Changing a minibinder against a bacterial ligase

The target was bacterial UDP-N-acetylmuramoyl-L-alanyl-D-glutamate--2,6-diaminopimelate ligase.

Target sequence: MAGQLFTVVVDYAHTEDALVRLLTAAEALKVGRIITVFGCGGDRDRGKRPKMGAAAVRYSDVVILTSDNPRTEDPHAILDQVEGGVIEALQQRPHVQYRKIADRRQAIEEAVREACSTDMVLIAGKGHEDYQIVGTEKLHFDDREVARSAIQRLGIEI

Starting binder, a 64-residue minibinder: SEEERYEKLKIILGIVQEYKEELKKNGVKAVIFVIDSGQIDSEKPEEFKKDVVDYFEKIIKKNK

Predicted complex (target, then binder):
């Protein structure tokens, strides 16, 4: 009966606390599945990385771990540190579907393709940012543009 | 603040429920929102709600 439309939320939540608050709000509002796309920035506090991974698994039905701003760090090293928390939390919630997709565009496209009626896709970390920092360069990247394009492709394939 | 973002999320999802049949009728399969960390007080929730409604009516009109 419910579940005729899915919602994409783009937000700049990039801490464990911010992510938990948004995800618990989504749970309270009786959305279908929660599909969370997130990553951690490079050259930033590394201690939060496993905590973020664990929080995503704790409060989501599908978790897609991806890149945020790797900056000068190896993006795969960042993902590995976050993944440590994900794997640990999956022991408690083994039904949660998890994917690691370093390419943020591909991760968003996968999340949109995964979504069914009544699902919520949370794309966290960048909010209104329209760039990704790789090394010292800002490359154009806008979560909103990527999500919109992915949604349009679903309409074409129907 | 986090309370502001929670309140905005509640408003968004509530309006999604209100408009879901009209959105579906017009072929809209998804809606996209960006939660801002802008200022919110009790006087602003109605402004934010109006902005969300206006956005939905715009995408419905675009898809006719």
């Amino acid at each position: 009966m419910a579940g005729q439309l899915f919602t994409v939320v783009v937000d700049y939540a990039h801490t464990e606390d911010a992510l938990v608050r948004l995800l618990t709000a989504a749970e309270a509002l009786k959305v279908g599945r929660i599909i969370t796309v997130f990553g951690c920035g490079g050259d930033r506090d590394r201690g939060k990385r496993p905590k973020m991974g664990a929080a995503a698994v704790r409060y989501s039905d599908v978790v897609i771990l991806t890149s945020d701003n790797p900056r000068t760090e190896d993006p795969h090293a960042i993902l590995d540190q976050v993944e440590g928390g994900v794997i640990e939390a999956l022991q408690q919630r083994p039904h949660v579907q998890y994917r690691k997709i370093a390419d943020r565009r591909q991760a968003i496209e996968e999340a949109v393709r995964e979504a069914c009626s009544t699902d919520m896709v949370l794309i966290a970390g960048k909010g209104h940012e329209d760039y990704q920092i790789v090394g010292t360069e800002k490359l154009h990247f806008d979560d909103r543009e990527v999500a919109r394009s992915a949604i349009q492709r679903l309409g074409i394939e129907i | 603040s986090e309370e502001e973002r929670y309140e905005k999320l509640k408003i968004i999802l509530g309006i999604v429920q209100e408009y879901k049949e009209e959105l579906k009728k017009n072929g809209v399969k998804a809606v996209i929102f960006v939660i801002d960390s802008g200022q919110i007080d009790s006087e602003k929730p109605e402004e934010f709600k109006k902005d969300v409604v206006d956005y939905f009516e715009k995408i419905i009109k675009k898809n006719k």

None of these binders was made or tested, and every structure and binding effect described is a computed prediction.

The first trial changed the binder's glutamate 2 to lysine, glutamate 3 to glutamine and isoleucine 35 to arginine. In the first helix, Glu2 had no lasting contact, while Glu3 formed a salt bridge with the target's Arg21. Ile35, on the binder's strand, lay against the target's Val9 and hydrogen-bonded to Val10, backbone to backbone. The variant scored below the starting design, which remained the incumbent, and the model could not place it with confidence. Losing the salt bridge or putting a charge beside a valine could have hurt, but the changes could not be separated.

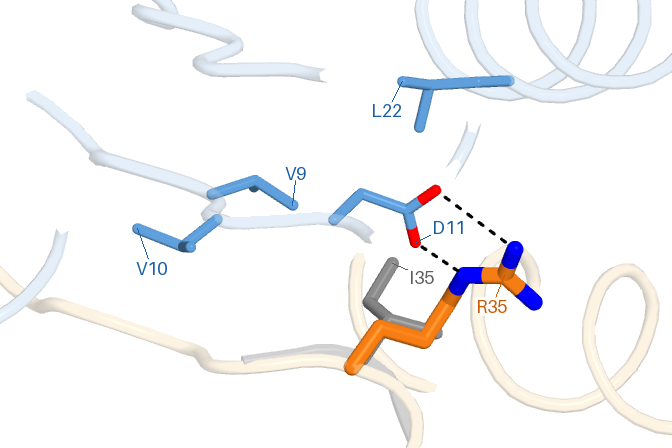
Isoleucine 35 to arginine near the target's Val9, Val10, Asp11 and Leu22, with the old side chain gray, the new one orange and target residues blue. The close-ups each come from a single predicted structure, whose polar contacts are dashed; only those that persist from model to model count as bonds in the text.

The second trial changed glutamate 21 to methionine, at a first-helix position with no persistent hold on the target. The prediction was essentially unchanged, and the incumbent stayed. Met21 found no partner either, so its hydrophobic side chain presumably had nothing to bury itself against.

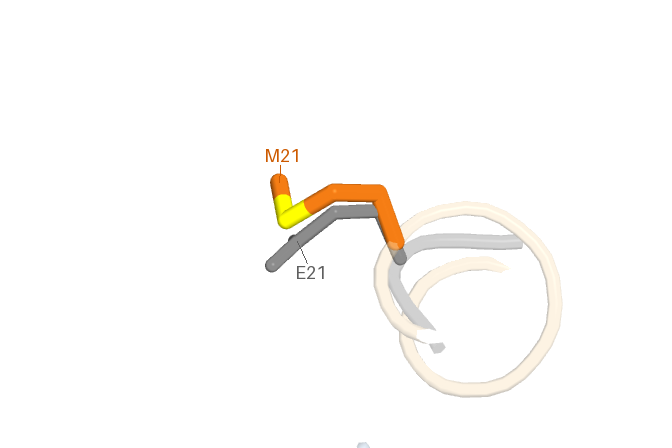
Glutamate 21 to methionine, with the old binder overlaid on the new pose and no target residue near enough to draw.

In the third trial, arginine 5 to leucine replaced a helix residue that formed a salt bridge with the target's Asp11 and rested on its Tyr12. The variant scored level with the incumbent and was not kept. Leu5 lay against the target's Arg21 and Leu22, and the binder's Tyr6 reached the target's Leu29, but Glu3 lost its salt bridge. New nonpolar contact may have roughly repaid the lost charge pairing.

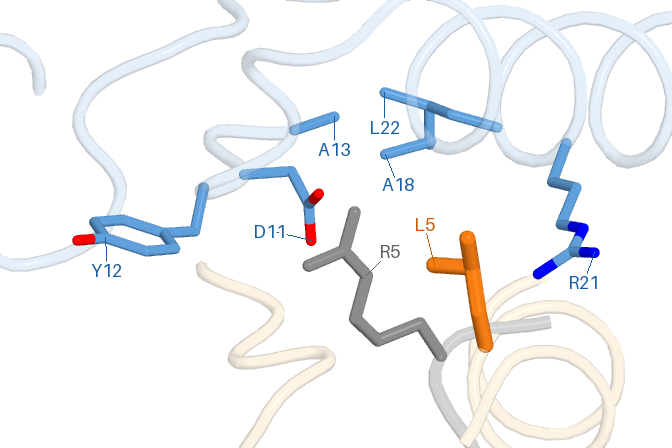
Arginine 5 to leucine among the target's Asp11, Tyr12, Arg21 and Leu22.

The fourth trial changed valine 31 to alanine. This strand residue made backbone hydrogen bonds with the target's Phe6 and Val8, and its side chain met Thr7. By the model, binding was about as likely as before, so the incumbent stood. The pose shifted, however. Ala31 only grazed the target, the binder's Lys29 lost its backbone bond to the target's Phe6, and Ile35 gained one to the target's Val8. The strand seemed to have slid into another pairing, a reminder that similar outcomes can hide different structures.

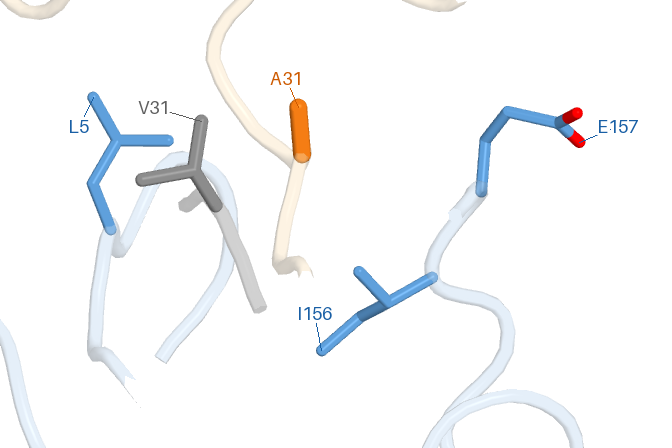
Valine 31 to alanine near the target's Leu5, Ile156 and Glu157, with the old binder overlaid on the new pose.

The fifth trial combined valine 28 to methionine, lysine 29 to threonine and isoleucine 35 to asparagine. In the loop before the strand, Val28 brushed the target's Leu5 and Lys29 bonded to the backbone of its Phe6, while Ile35 covered its Val9. The variant came out behind in the prediction, had no reliable placement and was dropped. As in the first trial, a polar residue had replaced Ile35. That suggested a need for a hydrophobic side chain there, although neither trial isolated it.

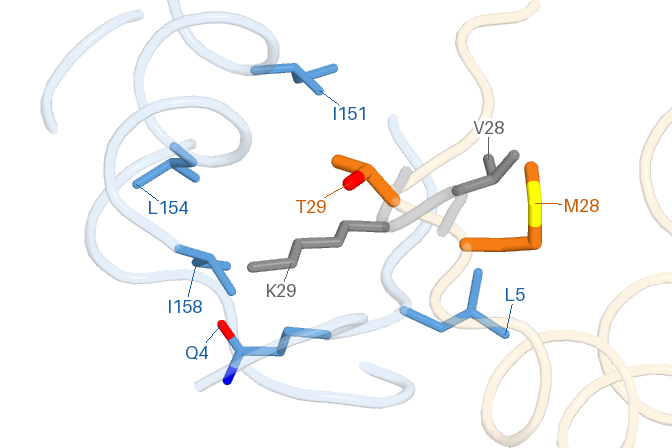
Lysine 29 to threonine and valine 28 to methionine near the target's Gln4, Leu5, Ile151 and Ile158.

The sixth trial changed leucine 13 to phenylalanine, at a helix position touching the target's Leu29 and Val31. It scored about even with the incumbent and was not adopted. The ring spread across the target's Val9, Ala25, Ala26, Leu29 and Met120. This nonpolar patch apparently accepted either side chain, and wider contact brought no predicted advantage.

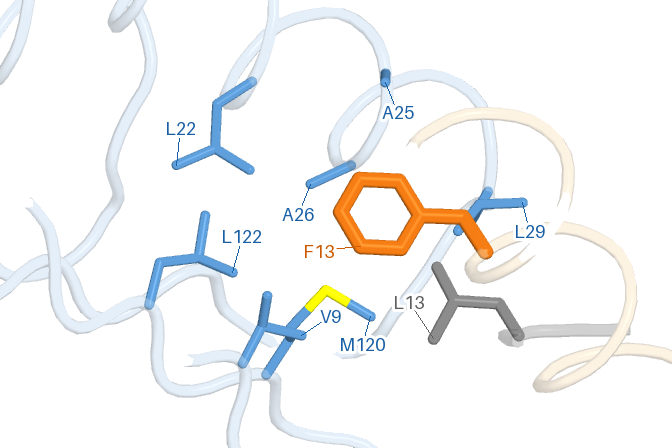
Leucine 13 to phenylalanine amid the target's Val9, Ala25, Ala26, Leu29 and Met120.

The seventh trial changed glutamate 21 to glutamine, removing a charge that had no regular partner on the target. The prediction hardly moved, and the incumbent remained. Gln21 also stayed free of the target. With charged, polar and hydrophobic residues faring alike, the position seemed to matter little.

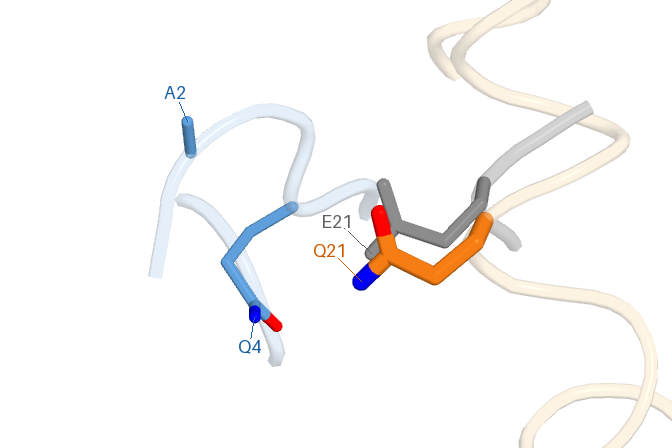
Glutamate 21 to glutamine, with the target's Ala2 and Gln4.

The eighth trial brought together glutamate 2 to aspartate, leucine 13 to phenylalanine and lysine 29 to arginine. Glu2 had been unengaged, Leu13 touched the target's Leu29 and Val31, and Lys29 bonded to the backbone of its Phe6. The result was a predicted tie, leaving the incumbent in place. Asp2 formed a salt bridge with the target's Arg21 but also approached its like-charged Asp17. Phe13 met the target's Leu29 and Met120, and Arg29 kept the backbone bond while reaching the target's Met1, Gln4 and Ile156. Gains and costs may have cancelled.

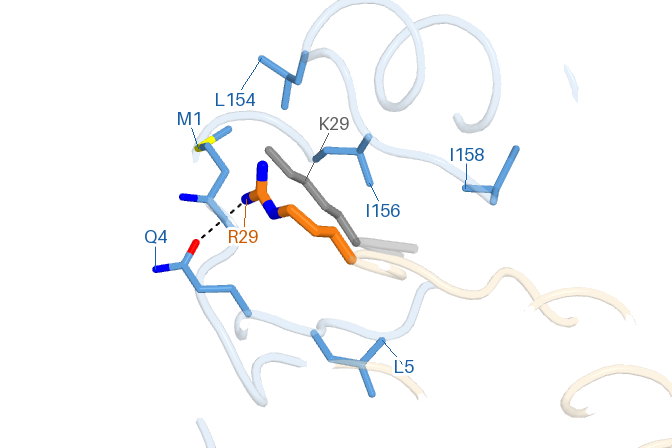
Lysine 29 to arginine beside the target's Met1, Gln4, Leu5 and Ile156.

The ninth trial changed tyrosine 6 to isoleucine, in the first helix, where the tyrosine had made no consistent contact. This variant was more likely to bind, by the model, and became the incumbent. Ile6 settled against Arg21 and Leu22 on a target helix. A compact hydrophobic side chain probably fitted there more readily than the long aromatic one, since the carbon stem of an arginine offers nonpolar surface much as a leucine does.

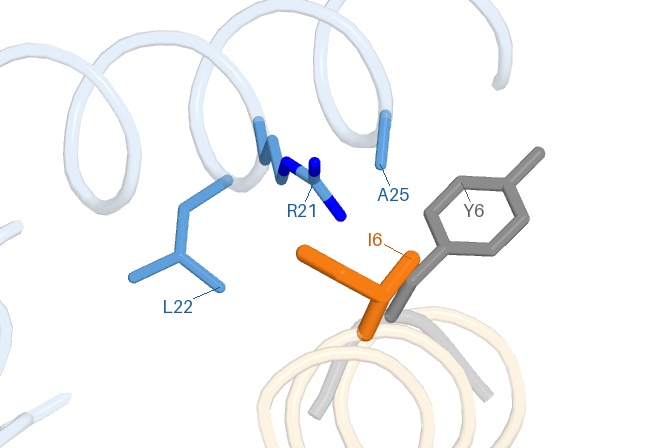
Tyrosine 6 to isoleucine, with the target's Arg21, Leu22 and Ala25.

The tenth trial changed alanine 30 to tryptophan at the start of the strand, where the methyl group sat against the target's Phe6 and Ile151. The variant scored below the incumbent and was discarded. Trp30 kept those neighbors and added the target's Arg148 and Ile158. The contacts showed no obvious fault, but so large a ring may have crowded a site suited to a small residue.

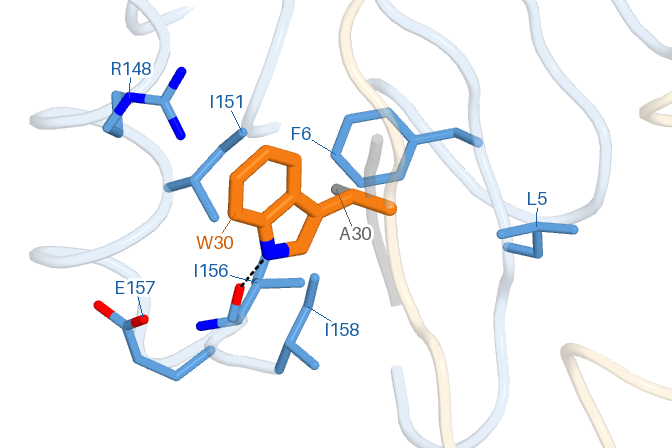
Alanine 30 to tryptophan among the target's Phe6, Arg148, Ile151 and Ile158.

The eleventh trial made the changes glutamate 3 to leucine, lysine 24 to valine and glycine 38 to glutamate. In this incumbent, Glu3 and the loop residue Gly38 had no stable contacts, while Lys24, in the first helix, touched the target's Gly3 and Leu5. The variant came out far ahead in the prediction, and all three changes were carried forward.

Leu3 remained unengaged, and Val24 touched only the target's Gly3. Glu38 nestled against the target's loop from Tyr12 to Thr15 and against Ala18, hydrogen-bonding to both backbone and side chains of His14 and Thr15. Meanwhile, the binder's Glu2 gained a salt bridge to the target's Arg21, and its Arg5 gave up the target's Asp11 and moved beside the like-charged Arg21. A carboxylate is well suited to accepting hydrogen bonds from such a loop, making Glu38 a plausible contributor, but no variant tested it alone.

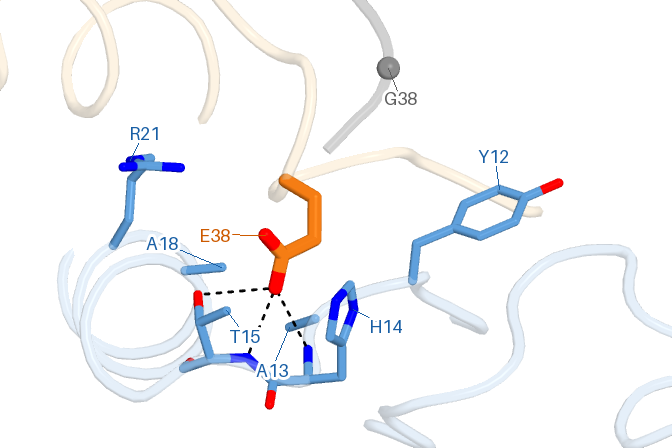
Glycine 38 to glutamate beside the target's Tyr12, Ala13, His14, Thr15 and Ala18, with the old binder overlaid on the new pose.

The twelfth trial changed lysine 29 to arginine by itself, the lysine still being bonded to the backbone of the target's Phe6. The model rated this variant less likely to bind, and it was set aside. Arg29 kept that bond, hydrogen-bonded to the target's Gln4 and touched its Ile156, while the binder's Ser37 lost a hydrogen bond to the backbone of the target's Ala18. That distant loss hinted at a small shift in seating, though the cause was unclear.

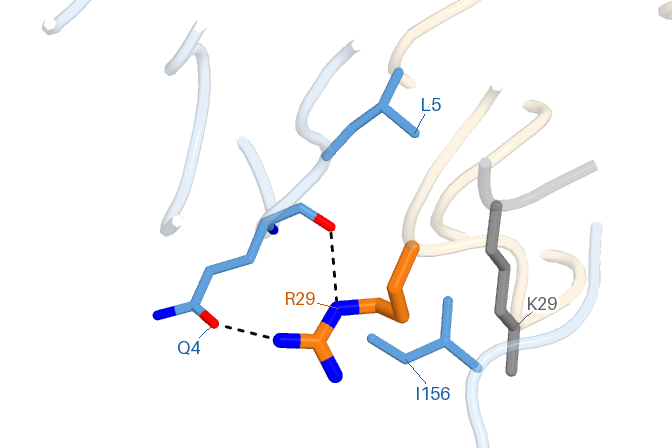
Lysine 29 to arginine near the target's Gln4, Leu5 and Ile156.

The thirteenth trial changed phenylalanine 33 to leucine in the middle of the strand. Phe33 lay over the target's Thr7 and Val9 and made backbone hydrogen bonds with Val8 and Val10. The variant scored above the incumbent and replaced it. Leu33 preserved the backbone bonds and the Thr7 contact but no longer reached Val9. The binder's Ile32 and Val34 also shed some contacts, while its Val24 gained the target's Leu5 and its Lys29 gained Ile156. A smaller residue may have eased the fit, but the contacts did not clearly explain the predicted gain.

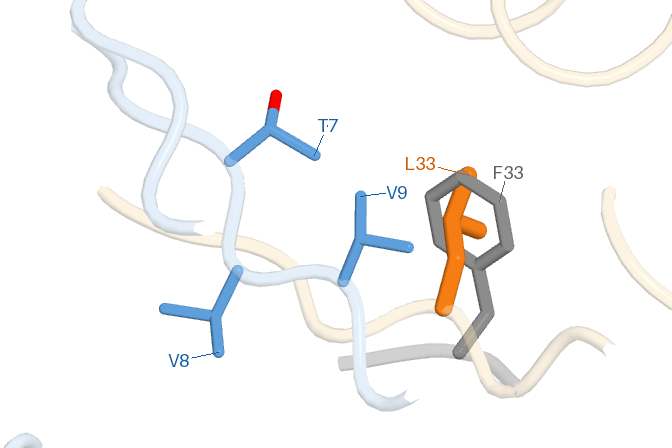
Phenylalanine 33 to leucine, with the target's Thr7, Val8 and Val9.

The fourteenth trial applied lysine 29 to arginine to this new incumbent, whose lysine touched the target's Ile156 and bonded to the backbone of its Phe6. The variant fell far behind in the prediction and was rejected. Arg29 kept both contacts, and it and Ala30 made new backbone bonds to the target's Glu157, while the binder's Lys62 lost its hydrogen bond to the target's Ile158. The end of the target chain seemed to have rearranged, but this hardly explained so large a drop. Given the tie in the eighth trial, arginine's cost probably depended on the rest of the binder.

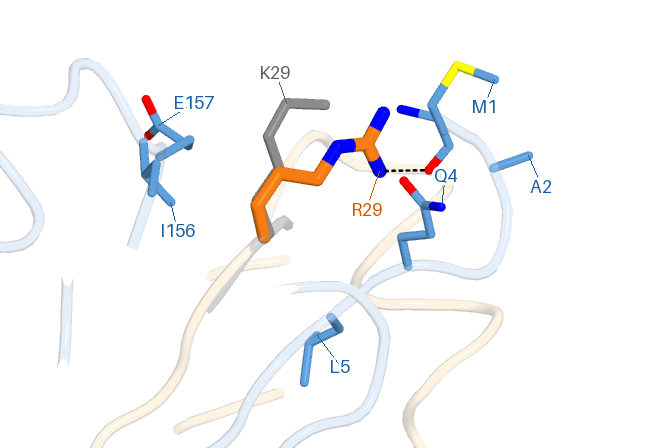
Lysine 29 to arginine with the target's Gln4, Leu5, Ile156 and Glu157.

The fifteenth trial changed lysine 44 to methionine, in a loop position that did not engage the target. The variant scored below the incumbent, which was retained. Met44 made no lasting contact either, so the interface offered no explanation. Trading an exposed charge for a hydrophobic group may have affected the binder itself.

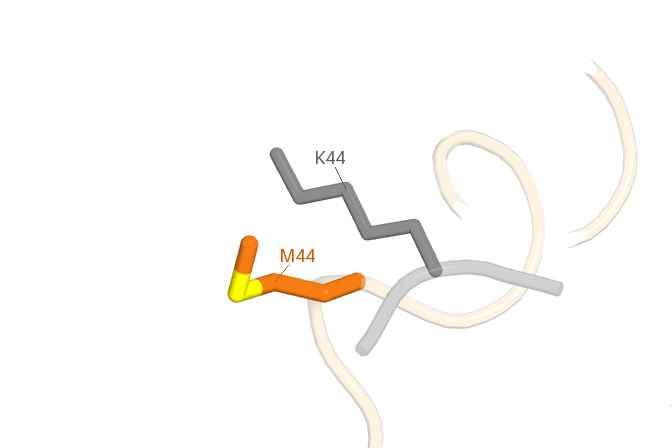
Lysine 44 to methionine, with no target residue near enough to draw.

The sixteenth trial changed glutamine 17 to isoleucine, at a first-helix position with no steady partner. By the model, binding became less likely, and the change was dropped. Ile17 only skimmed the target's Val31. The binder's Asp36 gained a hydrogen bond to the target's Asp11, but Val24 lost the target's Leu5 and Lys62 its bond to Ile158. The isoleucine probably buried too little surface to offset these disturbances.

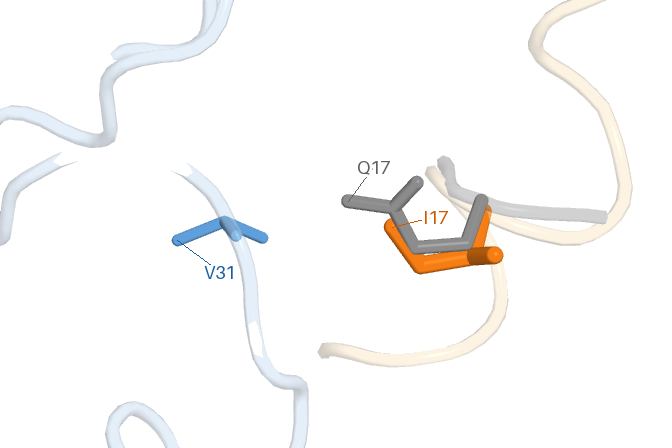
Glutamine 17 to isoleucine near the target's Val31.

The best design was the one from the thirteenth trial. It carried glutamate 3 to leucine, tyrosine 6 to isoleucine, lysine 24 to valine, phenylalanine 33 to leucine and glycine 38 to glutamate, and scored far above the start, with a confidently predicted interface.

Final binder: SELERIEKLKIILGIVQEYKEELVKNGVKAVILVIDSEQIDSEKPEEFKKDVVDYFEKIIKKNK

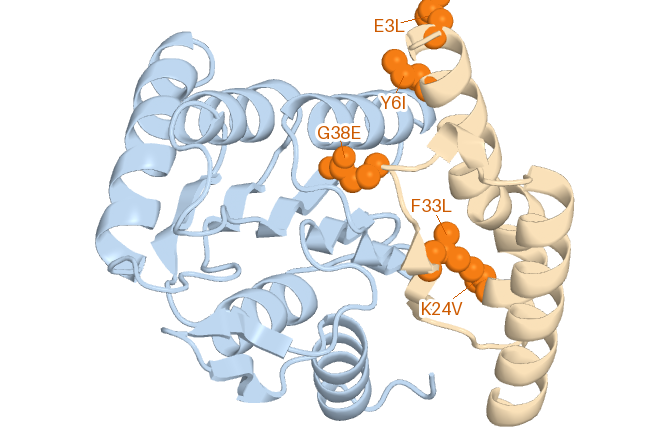
The final complex, with the target pale blue, the binder pale orange and side chains that differ from the start as orange spheres.

The predictions favored a binder that paired its backbone, from residue 29 to 35, with the target's stretch from Phe6 to Tyr12. Along that strand they preferred alanine to tryptophan at 30 and leucine to phenylalanine at 33, with Ile35 retained over the target's Val9. On the binder's first helix, they favored a compact hydrophobic residue at 6 against the target's Arg21 and Ala25, and accepted leucine or phenylalanine at 13 beside the target's Leu29. The best design also offered acidic side chains to the target, Glu2 to Arg21 and Glu38 to His14 and Thr15, although their individual worth was untested.

The predictions argued against arginine at binder position 29, hydrophobic replacements at the largely unengaged positions 17 and 44 and, less certainly, polar residues at 35. Position 21 appeared indifferent. They favored a comfortable fit along the paired strand and neighboring helix, and larger side chains that merely touched more of the target earned no advantage.